Researcher: The target is a peptide-methionine (R)-S-oxide reductase from Pseudomonadota.

Target sequence: MLRQLNLNDEHRNGTFSCAGCEQRLFSSTTKFDSGTGWPSFWQPLDHAVDTLEDRSFGMRRTAVNCSNCGGHLGHVFDDGPRPTGLRYCMNGVAMRFTPQA

Starting binder: QDLEEDLDYLEKYLEDKEKRKKKPNLFLDAGVIMESKIGEKLPEFAKKYRGKIPELNNALVESEEKAEEAYEELLEIVREAKKKLQ

Modeller: Every structure and binding effect here is computed, not measured.

Researcher: Does R50->L, in the binder's helix 4, bring stronger binding than the starting design has?

Modeller: No, predicted binding weakens sharply, and the starting design stays. R50 only grazes target T36, which hardly explains why the variant has no reliable placement.

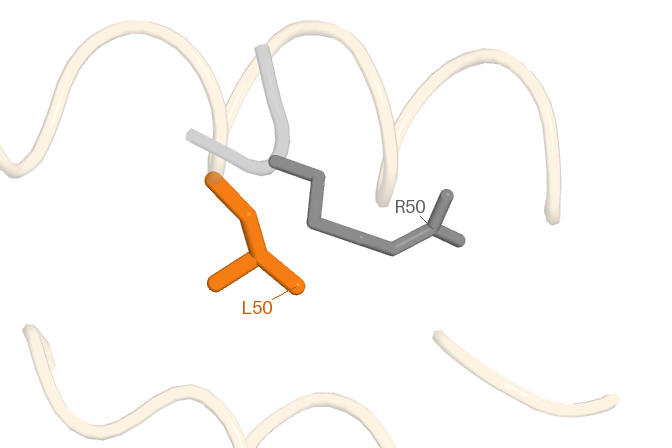
R50->L, with no target residue near enough to draw; close-ups show old side chains gray, new ones orange and target residues blue. These views use one predicted model apiece and draw its polar contacts as dashes; the description keeps to bonds found in a majority of the models.

Researcher: Do K12->E, V32->Y and E69->K make a better binder?

Modeller: Yes, by prediction, and this becomes the running best. In helix 3, V32 lies against target M59 and R61; the larger tyrosine also reaches F77, plausibly a favorable aromatic pairing. Binder L10 gains target F57. Positions 12 and 69 make no steady contact, but the tyrosine's share is not isolated.

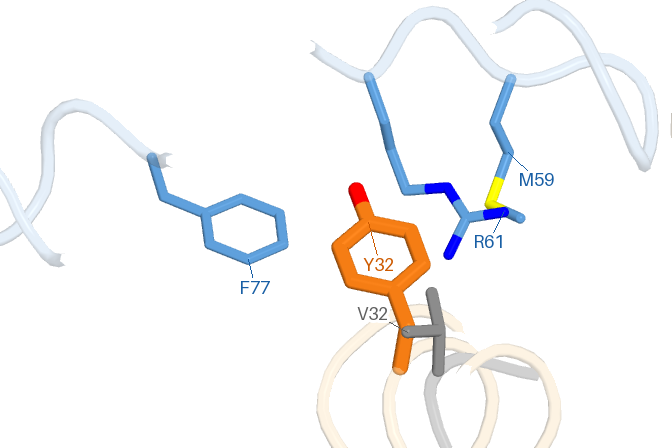
V32->Y beside target M59, R61 and F77.

Researcher: Do Y9->F, L10->H and P54->A push affinity up or down?

Modeller: Far down, in the prediction, with no dependable pose. Y9 and L10 in helix 1 cover target F57, while P54 in helix 4 rests on target G37 and W38. Losing a hydroxyl, adding polarity or removing proline's ring could each matter.

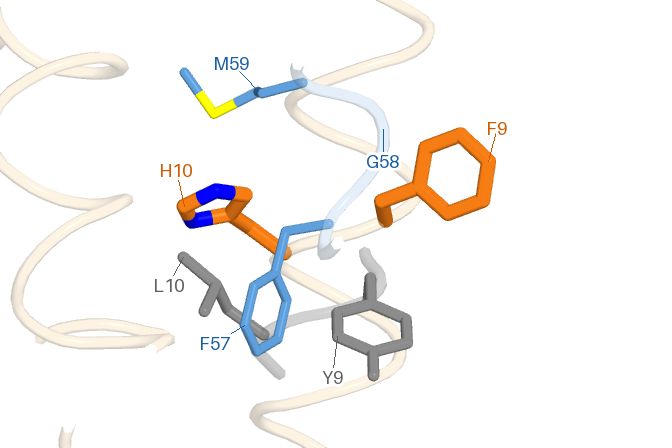
Y9->F and L10->H near target F57, G58 and M59.

Researcher: How do Q1->M, Y9->L and P54->F look for binding?

Modeller: Very poor: predicted binding collapses, and the pose is uncertain. Q1 only brushes target F57 and G58. Leucine removes an aromatic partner for F57, and phenylalanine may crowd target G37 and W38. Both steps replacing Y9 and P54 fare badly, without separating their roles.

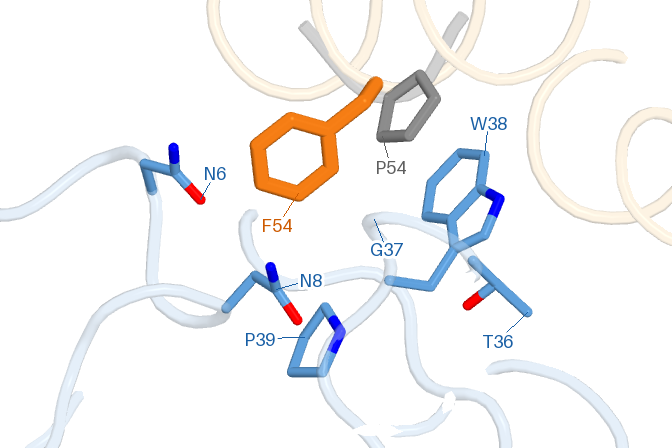
P54->F, overlaid on the earlier pose, near target T36, G37 and W38.

Researcher: How does G31->M affect recognition of the target?

Modeller: Predicted recognition suffers greatly, with no convincing placement. G31 in helix 3 just touches target W38, so I suspect there is no room for a long side chain.

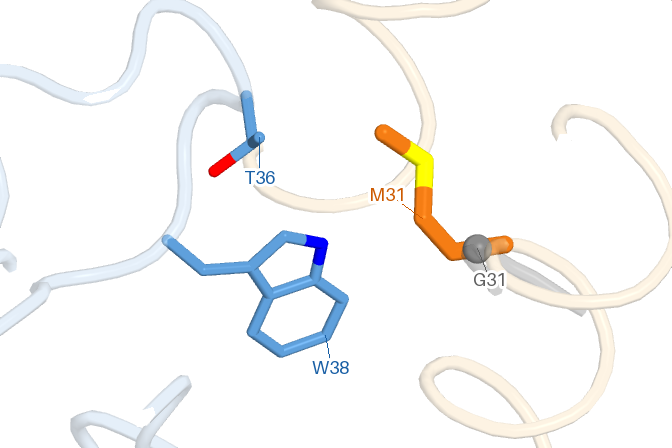
G31->M beside target T36 and W38.

Researcher: Does R50->L on the present running best bind more tightly or more loosely?

Modeller: Much more loosely, as modelled. R50 now rests against target T36, yet leucine again leaves the binder without a credible pose. The contacts don't say why.

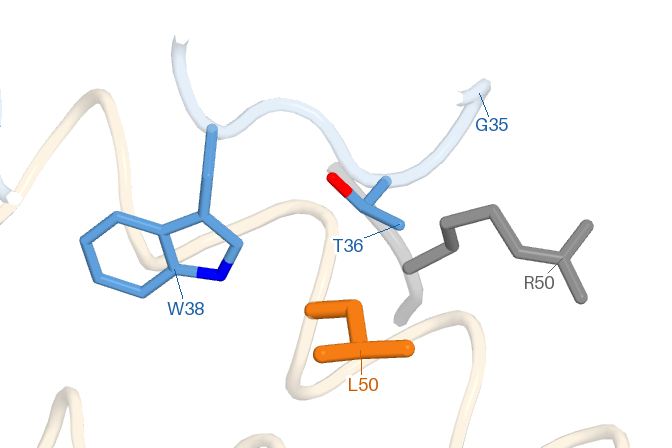
R50->L, overlaid on the earlier pose, near target G35, T36 and W38.

Researcher: Do D29->W, K37->F and N57->I strengthen binding?

Modeller: No, predicted binding weakens severely, and no pose is trustworthy. Binder D29 forms a salt bridge with target R61, K37 touches target M59, and N57 lies on target W38 while hydrogen-bonding to N91. Hydrophobic replacements cannot supply that bridge or bond, a likely cost.

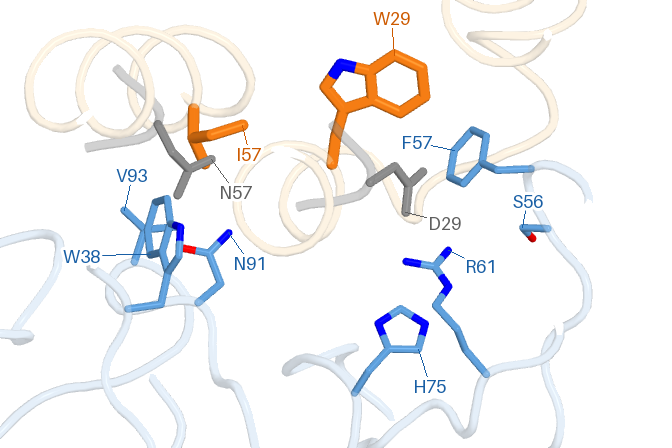
D29->W and N57->I near target W38, F57, R61 and N91.

Researcher: Does L28->F make a better binder?

Modeller: No, a worse one is predicted. L28 in helix 3 sits against target W38 and N91, and phenylalanine adds G74, C89 and M90. However, binder L10 loses target F57, binder N25 loses target H72, and binder N58 loses its hydrogen bond to target L5's backbone. The ring may be nudging the binder out of position.

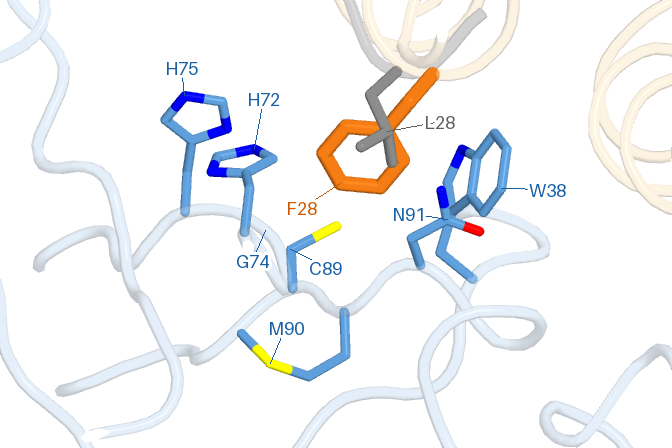
L28->F among target W38, G74, C89, M90 and N91.

Researcher: Do Y32->M, N58->S and E62->M move affinity up or down?

Modeller: Predicted affinity goes down. M32 keeps target R61 and F77 but loses M59. In helix 4, N58 and E62 both lie against target L5, with N58 bonding to its backbone; their replacements only skim the target. Either thinned patch could be responsible.

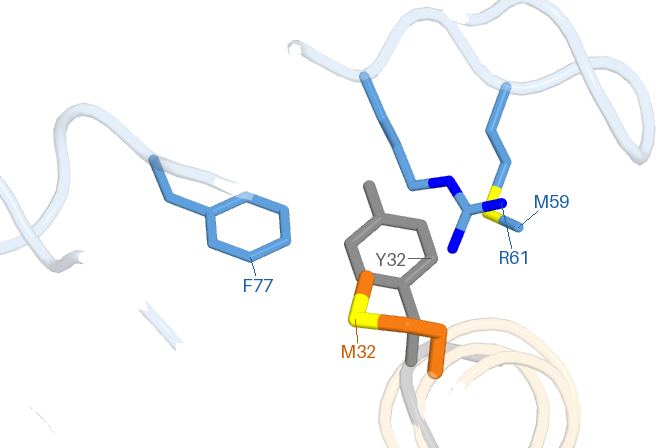
Y32->M beside target M59, R61 and F77.

Researcher: How does V61->S look?

Modeller: Poor; modelled binding deteriorates. V61 in helix 4 makes a hydrophobic contact with target V93, which the small, polar serine scarcely reaches. Binder N58 also loses its bond to target L5. This spot seems to need nonpolar bulk.

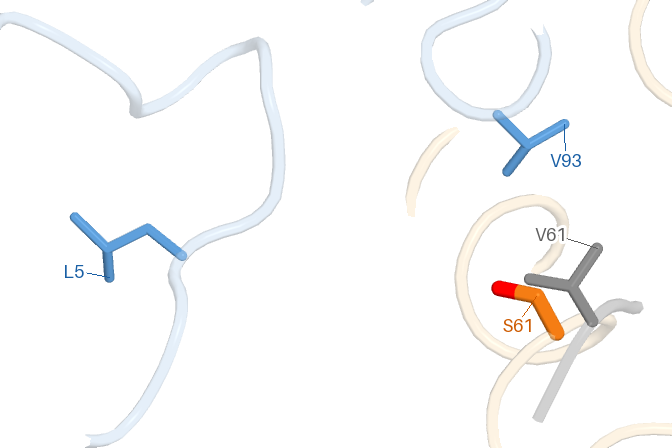
V61->S near target L5 and V93.

Researcher: What do L14->A, K23->N and R50->L do to recognition?

Modeller: Predicted recognition improves greatly, giving a new running best. Position 14 makes no steady contact, the loop's N23 reaches target F57 where lysine did not, and L50 retains target T36. Binder Y13 replaces L10 against F57, and binder D29 shifts from F57 to target M59. Since R50->L alone fares badly, its effect apparently depends on its companions, and no single change earns the credit.

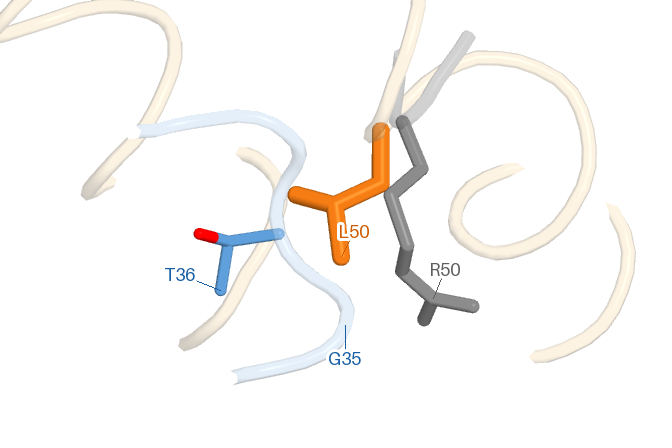
R50->L beside target G35 and T36.

Researcher: With Q1->E, L28->M and I33->M, is binding tighter or looser?

Modeller: Looser, by prediction. Position 1 loses target G58, M28 spreads onto target G74 and M90, and position 33 trades target M59 for F57. Binder D6 and D29 meet F57, while Y13 and N23 leave it. As with F28, a wider reach at position 28 accompanies lost contacts elsewhere, though here the changes are entangled.

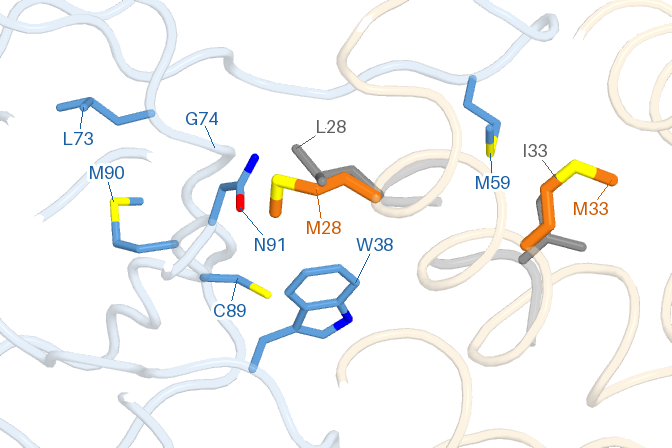
L28->M and I33->M near target W38, M59, G74 and M90.

Researcher: Do D29->E, E35->M and N58->S bring stronger binding?

Modeller: No, computed binding drops steeply, with no settled pose. Glutamate keeps the charge at position 29, but its length may misalign the bridge to target R61. Methionine removes binder E35's salt bridge with target R87, along with possible repulsion from target D79. Binder N58 makes only glancing contact by now.

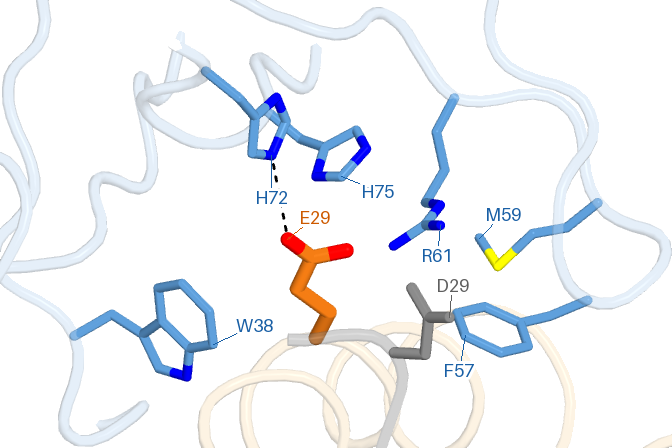
D29->E near target M59, R61 and H72.

Researcher: Do N25->L, D29->K and E35->S improve the binder?

Modeller: No, it is predicted to be far worse and cannot be placed reliably. The loop's N25 only brushes target H72 and N91. Lysine puts a positive charge by target R61, and serine gives up the bridge to target R87, so electrostatics is a plausible cause.

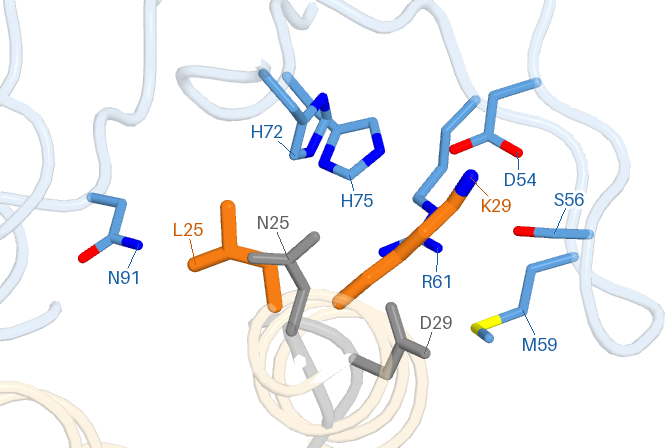
D29->K and N25->L, overlaid on the earlier pose, near target R61, H72 and N91.

Researcher: Do F27->D, L50->V and N57->Q raise or lower affinity?

Modeller: They lower predicted affinity drastically, leaving the pose unresolved. Aspartate puts a charge where F27 grazes target W38, valine shortens the reach toward target T36, and the longer glutamine may miss the hydrogen bond to target N91. Their effects can't be separated.

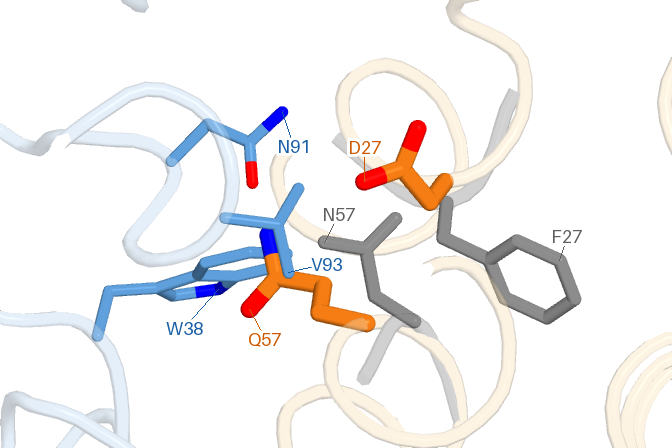
N57->Q and F27->D, overlaid on the earlier pose, near target W38, N91 and V93.

Researcher: How does D2->N look for binding?

Modeller: Promising: predicted binding improves, and the change is kept. It removes a negative charge near the binder's N-terminus, but neither residue steadily touches the target, so contacts don't explain the gain.

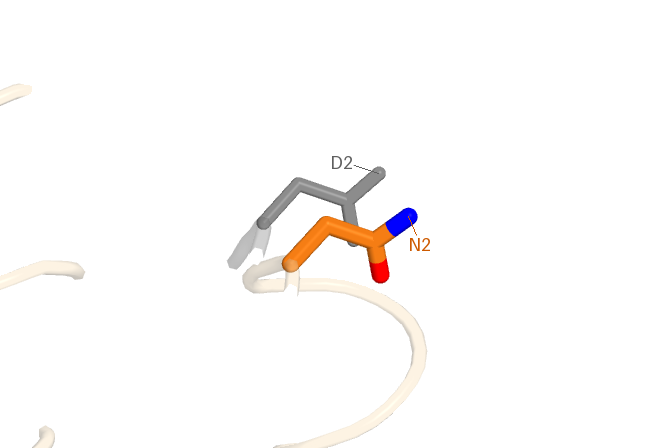
D2->N, with no target residue near enough to draw.

Researcher: Which design is best overall?

Modeller: This last one, with a confidently modelled interface and far better predicted binding than the start. It carries D2->N, K12->E, L14->A, K23->N, V32->Y, R50->L and E69->K.

Final binder: QNLEEDLDYLEEYAEDKEKRKKNPNLFLDAGYIMESKIGEKLPEFAKKYLGKIPELNNALVESEEKAEKAYEELLEIVREAKKKLQ

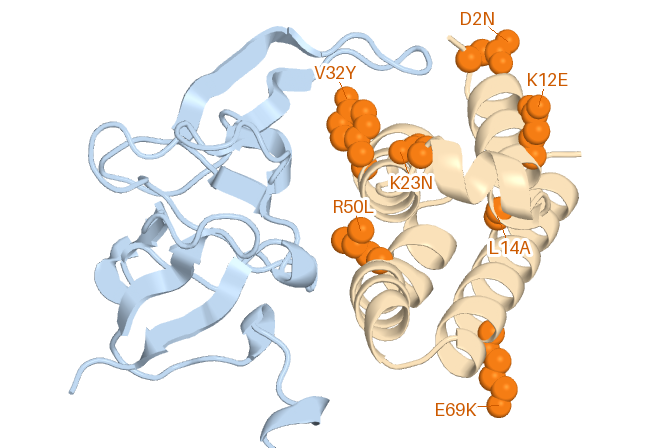
The final complex, target pale blue and binder pale orange, with side chains that differ from the start as orange spheres.

Researcher: What does this target want from a binder?

Modeller: The predictions favor covering target F57 with binder Y9, Y13 and N23, and the target's M59, R61 and F77 patch with aromatic Y32, helped by I33 at M59. Around target W38 they favor compact side chains: binder L28, P54 and N57, with a glycine at 31. Binder V61 supplies nonpolar contact with target V93.

The favored designs also keep salt bridges from binder D29 and E35 to target R61 and R87, and binder N57's hydrogen bond to target N91, though these are only altered in combinations.

The predictions argue against extra bulk at binder positions 28 and 31, a small polar residue at 61, disturbing those polar pairings, and leucine at 50 without its accompanying changes.